# Binding the helix–loop face of an HxlR-type domain

The surface covered here is mostly helical, with loops alongside, and it mixes acidic and polar residues with a small greasy patch. It belongs to an HTH hxlR-type domain-containing protein from Eubacteriales, a member of a family of DNA-binding transcription regulators. The binder is an antibody Fv. Everything below, structures and outcomes alike, comes from computation; nobody has tested any of these designs at the bench.

Target sequence: MKPQTTMTEGFKLIHDIFRLRWIPEIISTIGEGYHGYNEILSQIDFLSNTELNRKLKVLLERNVIDKKESEGYYLNEFGEDLHHIFKHFSDMSDKYLT

Starting binder, heavy chain then light chain: VH: DVKLQESGGGLVQPGGSLKLSCAASGFTFLLYSMSWVRQTPEKRLEWVAYIRAGDSDTYYPDTVKGRFTISRDNAKNTLYLQMNSLKEDTAMYYCARGKGPFPSGRAFAVWGAGTTVTVSS VL: DIQMTQSPSSLSASLGGKVTITCKASQDINNILAWYQHKPGKGPRLLIHYADKLEPGIPSRFSGSGSGRDYSFSISNLEPEDIATYYCLQRFSGATFGGGTKLEIK

Modelled complex:
Amino acid sequence: MKPQTTMTEGFKLIHDIFRLRWIPEIISTIGEGYHGYNEILSQIDFLSNTELNRKLKVLLERNVIDKKESEGYYLNEFGEDLHHIFKHFSDMSDKYLT
Amino acid sequence: DVKLQESGGGLVQPGGSLKLSCAASGFTFLLYSMSWVRQTPEKRLEWVAYIRAGDSDTYYPDTVKGRFTISRDNAKNTLYLQMNSLKEDTAMYYCARGKGPFPSGRAFAVWGAGTTVTVSS
Amino acid sequence: DIQMTQSPSSLSASLGGKVTITCKASQDINNILAWYQHKPGKGPRLLIHYADKLEPGIPSRFSGSGSGRDYSFSISNLEPEDIATYYCLQRFSGATFGGGTKLEIK
Repeated sequence: MKPQTTMTEGFKLIHDIFRLRWIPEIISTIGEGYHGYNEILSQIDFLSNTELNRKLKVLLERNVIDKKESEGYYLNEFGEDLHHIFKHFSDMSDKYLT
Repeated sequence: DVKLQESGGGLVQPGGSLKLSCAASGFTFLLYSMSWVRQTPEKRLEWVAYIRAGDSDTYYPDTVKGRFTISRDNAKNTLYLQMNSLKEDTAMYYCARGKGPFPSGRAFAVWGAGTTVTVSS
Repeated sequence: DIQMTQSPSSLSASLGGKVTITCKASQDINNILAWYQHKPGKGPRLLIHYADKLEPGIPSRFSGSGSGRDYSFSISNLEPEDIATYYCLQRFSGATFGGGTKLEIK
């Protein structure tokens, strides 16, 4: 078992997603129950239609979200794990920075 | 308890400058968008500045663009508003926080009690 | 710029009664509208966002509705603590507050 190689690949994958502008906001918005395109757009200040379209395409290609016809966008298992990571950062900050 | 406390208001001459501060506590400051909103003597509320979570993207209405600068010091949990070339800017200035850490919810969710700026010759 | 026309500018109502305040936007704002309560000496309080979503801790006697350009806000079973000025806010493009409605209880 070589957890160090797996961790490096996992970190790179997560980093390549998180560094994209708007991605943390979009993942969190979907994770809080906003699934429609206009619902997602309505929750993220200064996000344009062009940027939302582009970022939803990335999230679909990276298997973070799924689109359900007529229902909108949902986090899959990977997307739920990413959302959990964001929430854990908030919890850690509450413990150690406030 | 989430708290926002503005300070730095006062009397200033037209053309002058003033820097407002807003001390934040009870939440992870760097993860929240922050804004300044003012109430004029006519009791109108006006948005004047927005800074995205983190510290990179800022937005302003045309009425203050070029004169006001919003900034944040995430290590000190403090929001700032630098106001230059003051003119018709007399108001109570509030600092406000977004709804959540990503996303902001397009709302000014938590407000301080405000600090008064008076521009008078 | 999106303009918000809030009506009425003031109103008076009896305890236990119901009031309705309206905001009309100069263009479609896709339900990106919030309602605030403002009392002297305090910062505004967010009551409702996205036209009809009640904020945690806000009593259910507060409600919002509307779509497109036309939005309404209601308070039922009026209580003395509801004496305040109420504002709508659009956030579809920039931010524009309505002119406010001063509520008095007689």

Residues are numbered sequentially along each chain, not by an antibody scheme.

In the starting model, three acids on the target matter most: Glu25, Glu39 and Asp45. Target Arg21 adds a positive spot, and target Phe46 is the main greasy contact. Heavy-chain Trp47, Tyr50 and Tyr59 rest against Phe46, heavy-chain Asp57 pairs with Arg21, and heavy-chain Arg106 hydrogen-bonds to the backbone of target Leu41, Ile44 and Leu47. Light-chain Arg91 forms a salt bridge with Asp45.

Each variant is compared with the baseline, meaning the best design so far.

## 1. Light-chain Asn30 to Gln, Lys53 to Arg, Arg91 to Trp

What light-chain Asn30 to Gln, Lys53 to Arg and Arg91 to Trp do together, basically, is boost predicted binding. The variant becomes the baseline.

All three sit in light-chain CDR loops. Asn30 has no steady contact, while Gln30 hydrogen-bonds to target Asn38 and Asn49. Lys53 lies against target Tyr34; Arg53 forms a salt bridge with Glu39 instead. Trp91 gives up the salt bridge with Asp45 and lies over Asp45 and Phe46. The new charge pair at Glu39 probably helps, but the swaps come together, so none can be credited alone.

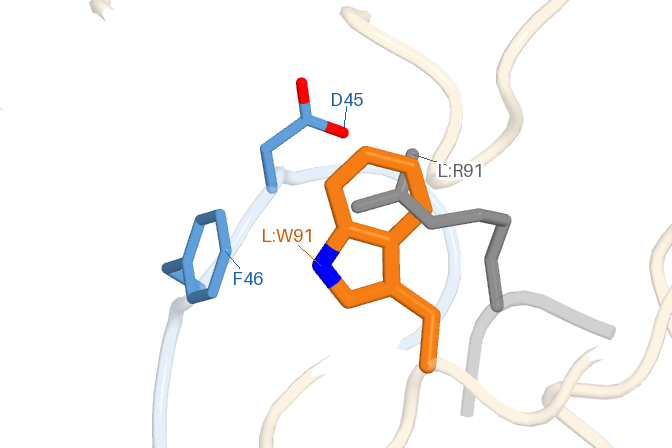
Light-chain Arg91 to Trp beside target Asp45 and Phe46, with the old side chain in gray, the new one in orange and the target's residues in blue. In every panel, a dashed line is a polar contact in that particular model; a bond that most other predictions lack is treated as absent in the text.

## 2. Heavy-chain Leu31 to Arg, Ser56 to Asp

Record for heavy-chain Leu31 to Arg with Ser56 to Asp. Predicted outcome: gain of affinity over the baseline, which this variant replaces.

Leu31, in CDR-H1, rests against target Ser93. Arg31 turns to Asp94 and forms a salt bridge with it, while neighboring Thr28 loses its own hydrogen bond to that acid. Position 56, in CDR-H2, has no steady contact before or after. Opposite charges meeting at Asp94 are the likeliest reason for the gain, though Ser56 to Asp is not tested separately.

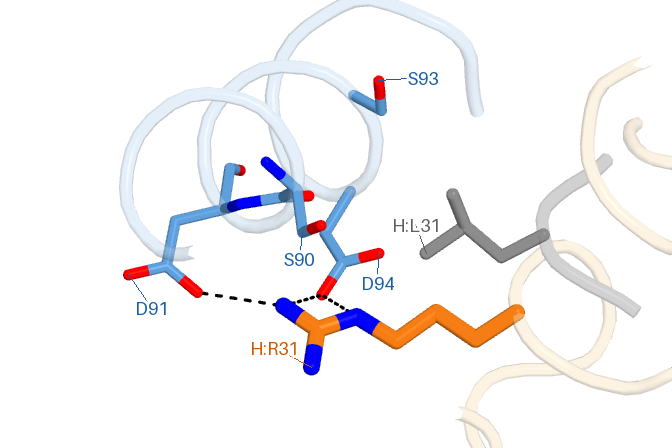
Heavy-chain Leu31 to Arg near target Ser90, Asp91, Ser93 and Asp94.

## 3. Heavy-chain Tyr50 to Val, Phe102 to Ile, Ser104 to Asn

The model suggests that heavy-chain Tyr50 to Val, Phe102 to Ile and Ser104 to Asn leave affinity for the target far lower than before. The baseline stays.

In CDR-H2, Val50 still touches Phe46 but loses Tyr50's hydrogen bond to Asp45. In CDR-H3, Phe102 covers target Glu25, Ser28 and Phe86, whereas Ile102 only grazes Ser90. Ser104 hydrogen-bonds to Gln43 and Asp45 through both backbone and side chain; Asn104 loses all of this. Asparagine may simply be too large for serine's place, but three swaps share the result.

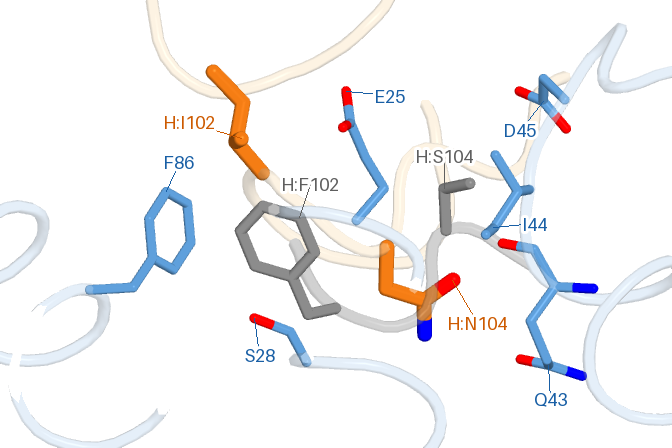
Heavy-chain Ser104 to Asn and Phe102 to Ile, with target Glu25, Ser28, Gln43, Ile44, Asp45 and Phe86.

## 4. Heavy-chain Phe102 to Trp, Arg106 to His

What heavy-chain Phe102 to Trp and Arg106 to His do, basically, is reduce predicted binding. The baseline is unchanged.

Both positions are in CDR-H3. Trp102 keeps Phe102's contacts with Glu25 and Ser28, and adds Pro24 and a hydrogen bond to Glu25. At 106, the arginine side chain's hydrogen bonds to the backbone of Leu41, Ile44 and Leu47 all disappear; His106 touches Gln43 and keeps only a hydrogen bond from its own backbone to Asp45. Histidine is probably too short to replace arginine here, and Trp102's extra contacts don't make up the difference.

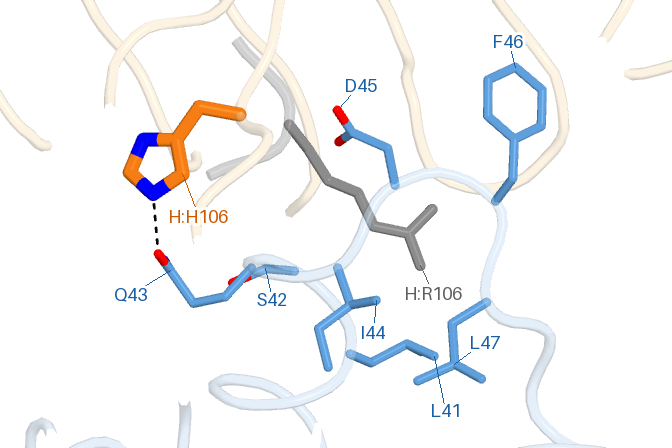
Heavy-chain Arg106 to His, with target Leu41, Ser42, Gln43, Ile44, Asp45, Phe46 and Leu47.

## 5. Heavy-chain Arg52 to Pro, Arg106 to Asp

Record for heavy-chain Arg52 to Pro with Arg106 to Asp. Predicted outcome: large loss of affinity, so the baseline stands.

In the baseline, Arg52 of CDR-H2 lies against target Trp22, close to the like-charged Arg21, and Arg106 holds the backbone of Leu41, Ile44 and Leu47. For the variant, the model finds no placement it trusts, so the new contacts can't be read. One plausible problem is charge: Asp106 would bring a negative group to the neighborhood of target Asp45. The two swaps can't be separated.

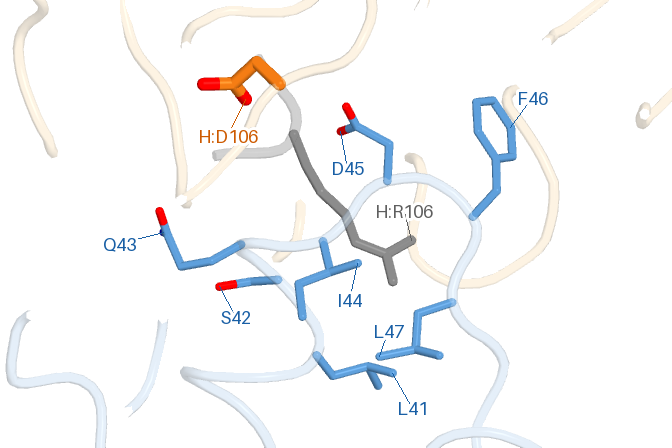
Heavy-chain Arg106 to Asp, with target Leu41, Ser42, Gln43, Ile44, Asp45, Phe46 and Leu47.

## 6. Heavy-chain Leu30 to Trp, Arg31 to Tyr, Gly105 to Arg

The model suggests that heavy-chain Leu30 to Trp, Arg31 to Tyr and Gly105 to Arg leave affinity far lower than before. The baseline carries on.

In CDR-H1, Leu30 rests on target Thr98, while Trp30 only brushes Leu97. Tyr31 lies against Ser93 and loses the salt bridge with Asp94. In CDR-H3, Arg105 gains a salt bridge with Glu32, but the backbone pairing of Gly105 and Ser104 with Gln43 vanishes. A bulky side chain in place of glycine may push the loop away, though the CDR-H1 losses could matter as much.

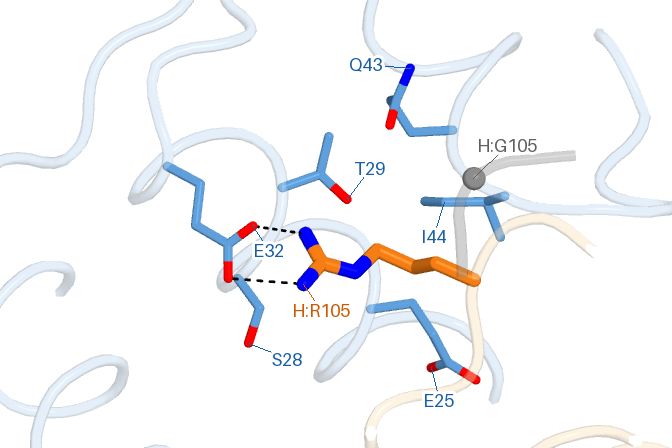
Heavy-chain Gly105 to Arg, the old binder laid onto the new pose, with target Glu25, Ser28, Thr29, Glu32, Gln43 and Ile44.

## 7. Heavy-chain Tyr50 to Trp, Arg52 to Ser

What heavy-chain Tyr50 to Trp and Arg52 to Ser do, basically, is reduce predicted binding by a wide margin. The baseline holds.

Both lie in CDR-H2. Trp50 stays on Asp45 and Phe46 but drops the hydrogen bond to Asp45, which heavy-chain Ser33 now makes instead. Arg52's contact with Trp22 is lost, and Ser52 reaches nothing steadily. Serine is probably too short to span the gap, but this pair alone doesn't show which swap costs more.

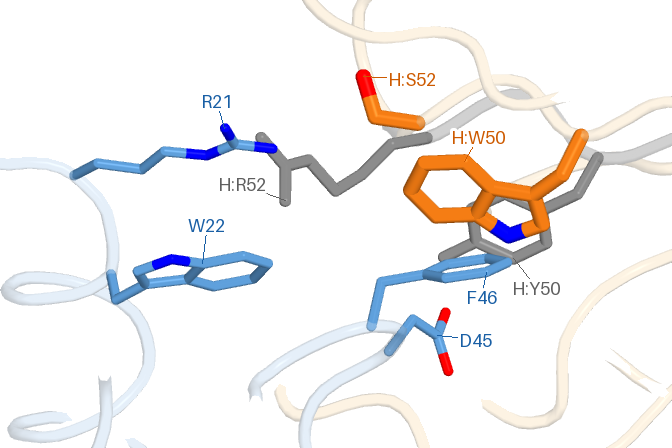
Heavy-chain Tyr50 to Trp and Arg52 to Ser, with target Arg21, Trp22, Asp45 and Phe46.

## 8. Heavy-chain Tyr50 to Trp, Tyr59 to Trp; light-chain Trp91 to Phe

Record for heavy-chain Tyr50 to Trp and Tyr59 to Trp with light-chain Trp91 to Phe. Predicted outcome: no real change in affinity. The baseline is kept.

Trp50 lies over Trp22 and Phe46, without the hydrogen bond to Asp45. Trp59, also in CDR-H2, leaves Phe46 and its hydrogen bond to Arg21 for Trp22. Light-chain Phe91 covers Asp45 and Phe46 just as Trp91 does. All three swaps trade one aromatic for another, which may be why broad contact survives and offsets the lost hydrogen bonds.

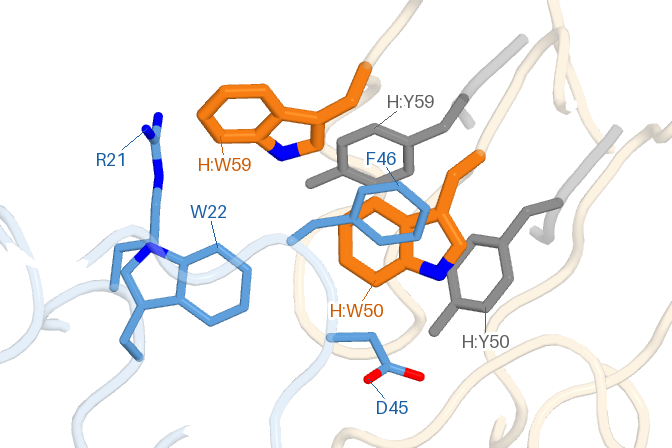
Heavy-chain Tyr59 to Trp and Tyr50 to Trp, with target Arg21, Trp22, Asp45 and Phe46.

## 9. Heavy-chain Arg52 to Met, Ser104 to Tyr, Arg106 to Gly

The model suggests that heavy-chain Arg52 to Met, Ser104 to Tyr and Arg106 to Gly leave affinity for the target lower than before. The baseline remains.

Met52 keeps the contact with Trp22. Tyr104 abandons the hydrogen bonds to Gln43 and Asp45 and settles against Glu32. Gly106 retains the backbone hydrogen bond to Asp45, but everything made by the arginine side chain is gone. Glycine has no side chain to make those bonds, a likely part of the loss, alongside whatever Tyr104 costs.

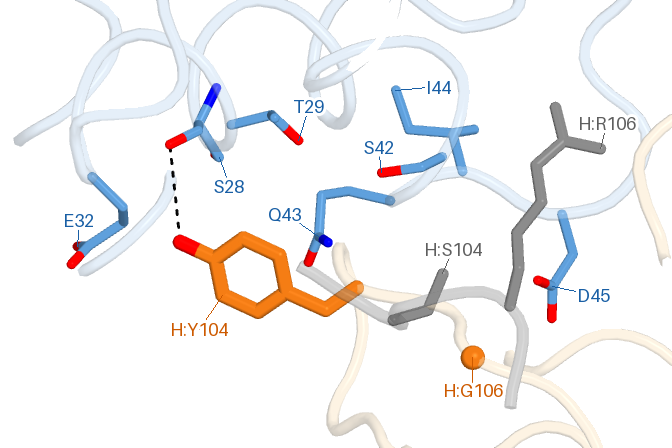
Heavy-chain Ser104 to Tyr and Arg106 to Gly, with target Ser28, Thr29, Glu32, Ser42, Gln43, Ile44 and Asp45.

## 10. Heavy-chain Tyr50 to Val, Phe102 to Ile; light-chain Trp91 to Arg

What heavy-chain Tyr50 to Val and Phe102 to Ile do with light-chain Trp91 to Arg, basically, is boost predicted binding. This variant is the new baseline.

Val50 keeps Phe46 but not the hydrogen bond to Asp45. Ile102 keeps Ser28 while losing Glu25 and Phe86. Light-chain Arg91, the starting residue restored, again forms a salt bridge with Asp45, and the side chain of heavy-chain Arg52 now hydrogen-bonds to Asp45's backbone. Opposite charge at Asp45 is a reasonable explanation. Val50 and Ile102 also appear in variant 3, so the pair is evidently tolerable in this setting, which puts more suspicion on Asn104 there.

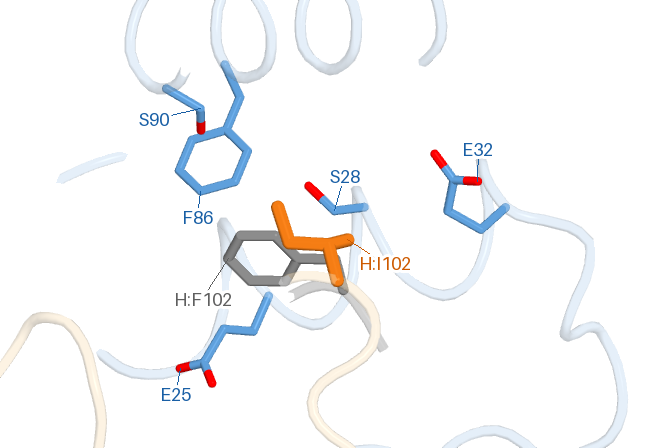
Heavy-chain Phe102 to Ile, with target Glu25, Ser28, Glu32, Phe86 and Ser90.

## 11. Heavy-chain Asp55 to Asn, Tyr59 to Lys

Record for heavy-chain Asp55 to Asn with Tyr59 to Lys. Predicted outcome: loss of affinity, and the baseline stays.

Position 55, in CDR-H2, makes only slight contact with Arg21 either way. Lys59 still rests on Phe46 but loses Tyr59's hydrogen bond to Arg21. Both swaps make the binder more positive beside a positive target residue, which likely counts against them. Heavy-chain Arg52 also loses its hydrogen bond to Asp45's backbone.

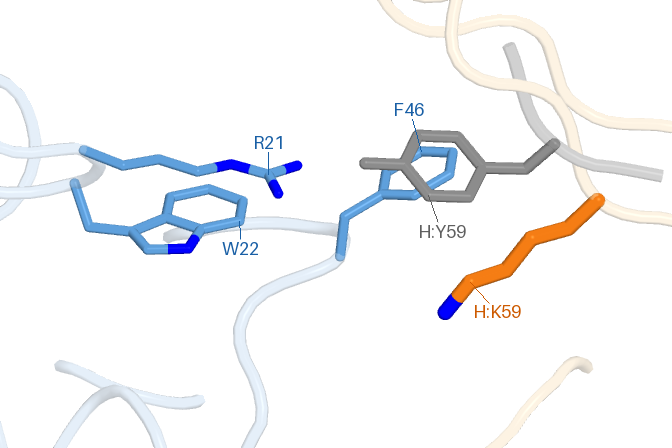
Heavy-chain Tyr59 to Lys, with target Arg21, Trp22 and Phe46.

## 12. Heavy-chain Asp56 to Ser, Ile102 to Phe; light-chain Gln30 to Asn

The model suggests that heavy-chain Asp56 to Ser and Ile102 to Phe with light-chain Gln30 to Asn leave affinity lower than before. The baseline is retained.

All three restore starting residues. Position 56 again touches nothing steadily. Phe102 regains Glu25 and Phe86 while keeping Ser28, so more contact here doesn't bring a better prediction. Light-chain Asn30 keeps its hydrogen bond to Asn38 but loses the one to Asn49, perhaps because asparagine is shorter than glutamine. The contacts don't settle how the loss divides.

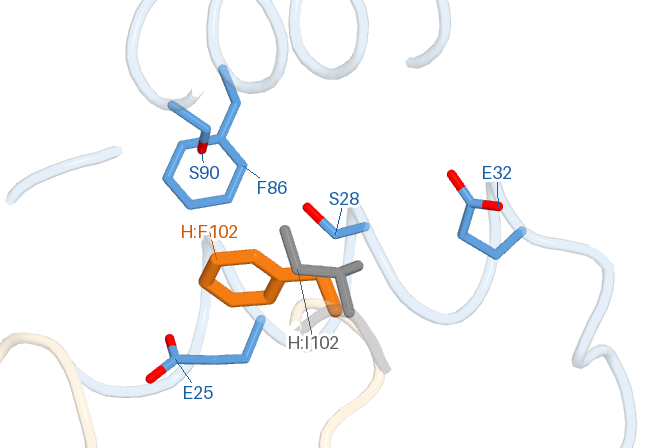
Heavy-chain Ile102 to Phe, with target Glu25, Ser28, Glu32, Phe86 and Ser90.

## 13. Heavy-chain Pro103 to Ala; light-chain Gln30 to Arg

What heavy-chain Pro103 to Ala and light-chain Gln30 to Arg do, basically, is reduce predicted binding heavily. The baseline survives.

Pro103, in CDR-H3, sits against target Glu32, Tyr34 and Gln43. Ala103 loses all three and touches Thr29 instead. Light-chain Arg30 keeps glutamine's contacts with Asn38 and Asn49. Alanine's smaller side chain probably covers too little, making position 103 the stronger suspect, though Arg30 is not cleared.

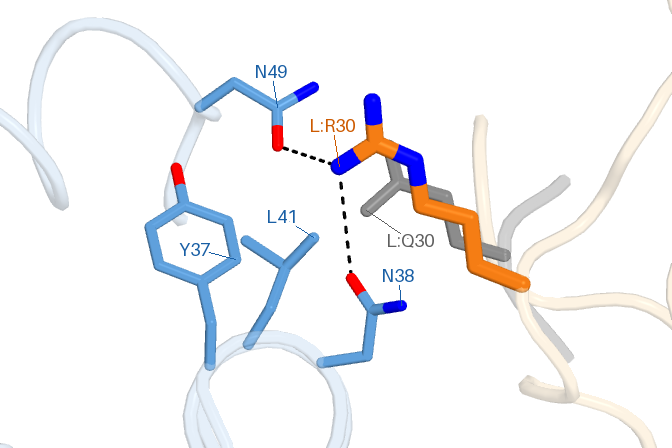
Light-chain Gln30 to Arg, with target Tyr37, Asn38, Leu41 and Asn49.

## 14. Heavy-chain Leu30 to Phe, Arg106 to Tyr

Record for heavy-chain Leu30 to Phe with Arg106 to Tyr. Predicted outcome: large loss of affinity. The baseline is untouched.

Leu30 rests on Leu97, but Phe30 only skims Ser93. Arg106's hydrogen bonds to the backbone of Leu41, Ile44 and Leu47 disappear, leaving Tyr106 in glancing contact with Ser42 and Asp45. Tyrosine has fewer hydrogen-bonding groups than arginine, so it probably can't stand in for it, though Phe30 may add to the damage.

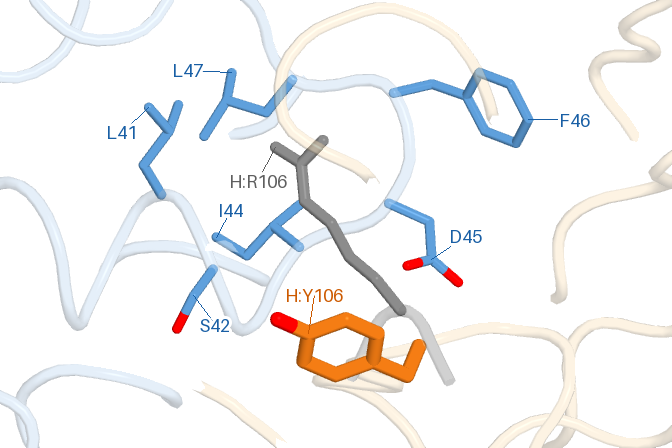
Heavy-chain Arg106 to Tyr, with target Leu41, Ser42, Ile44, Asp45, Phe46 and Leu47.

## 15. Light-chain Gln30 to Asn, Ile32 to Met, Phe92 to Ile

The model suggests that light-chain Gln30 to Asn, Ile32 to Met and Phe92 to Ile leave affinity lower than before. The baseline is not replaced.

Asn30 still touches Asn38 but loses the hydrogen bonds to Asn38 and Asn49. Met32 keeps Ile32's contacts with Leu41 and Ser42. In CDR-L3, Phe92 rests on Leu41, while Ile92 has no steady contact, plausibly because it is smaller. Positions 30 and 92 both lose contacts, so the blame stays shared.

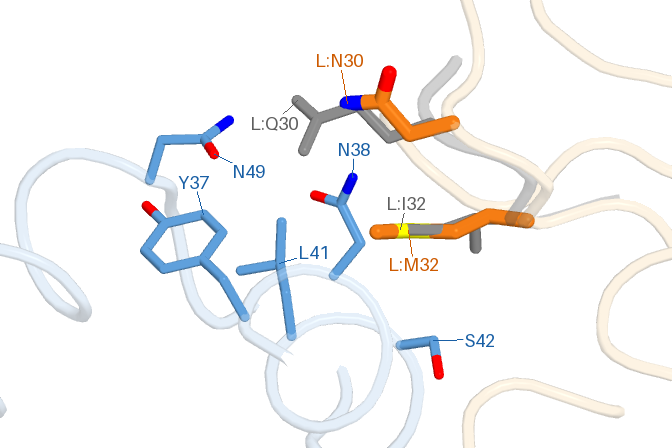
Light-chain Ile32 to Met and Gln30 to Asn, with target Tyr37, Asn38, Leu41, Ser42 and Asn49.

## The design that comes out ahead

The best design overall is variant 10, predicted to bind far better than the starting binder, with a confidently modelled interface.

Final binder, heavy chain then light chain: VH: DVKLQESGGGLVQPGGSLKLSCAASGFTFLRYSMSWVRQTPEKRLEWVAVIRAGDDDTYYPDTVKGRFTISRDNAKNTLYLQMNSLKEDTAMYYCARGKGPIPSGRAFAVWGAGTTVTVSS VL: DIQMTQSPSSLSASLGGKVTITCKASQDIQNILAWYQHKPGKGPRLLIHYADRLEPGIPSRFSGSGSGRDYSFSISNLEPEDIATYYCLQRFSGATFGGGTKLEIK

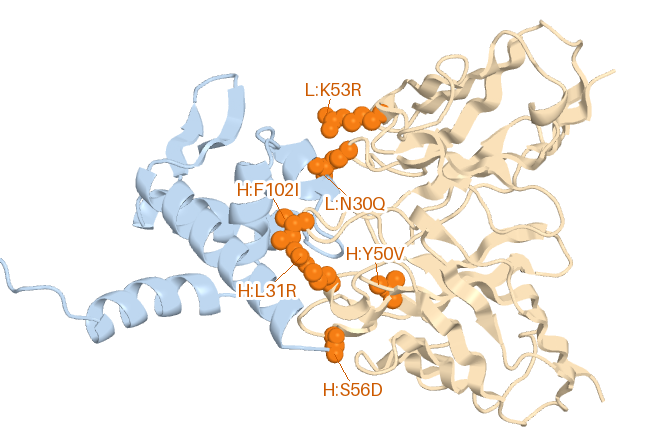
The whole final complex, target in pale blue and binder in pale orange, with side chains that differ from the start shown as orange spheres.

## What this target wants from a binder

The predictions favor a CDR-H3 that keeps heavy-chain Arg106. Histidine, aspartate, glycine and tyrosine all appear there in losing variants, always with other swaps, and none keeps the side chain's hydrogen bonds to the target backbone. Next to it, they favor small residues at 104 and 105, which pair with Gln43, and proline at 103.

They also favor positive side chains facing the target's acids: heavy-chain Arg31 at Asp94, light-chain Arg53 at Glu39 and, less certainly, light-chain Arg91 at Asp45, since Trp91 also features in a winning combination. Heavy-chain Arg52 is best kept; proline, serine and methionine all come with losses. Near target Arg21, the favored partners are heavy-chain Asp57 and an uncharged aromatic at 59, not lysine.

Target Phe46 needs a greasy neighbor, and heavy-chain position 50 accepts valine or tryptophan in some combinations. Light-chain position 30 looks best as glutamine, long enough to reach both Asn38 and Asn49. What to avoid is bulk in the tight part of CDR-H3, and extra contact pursued for its own sake, as heavy-chain position 102 shows.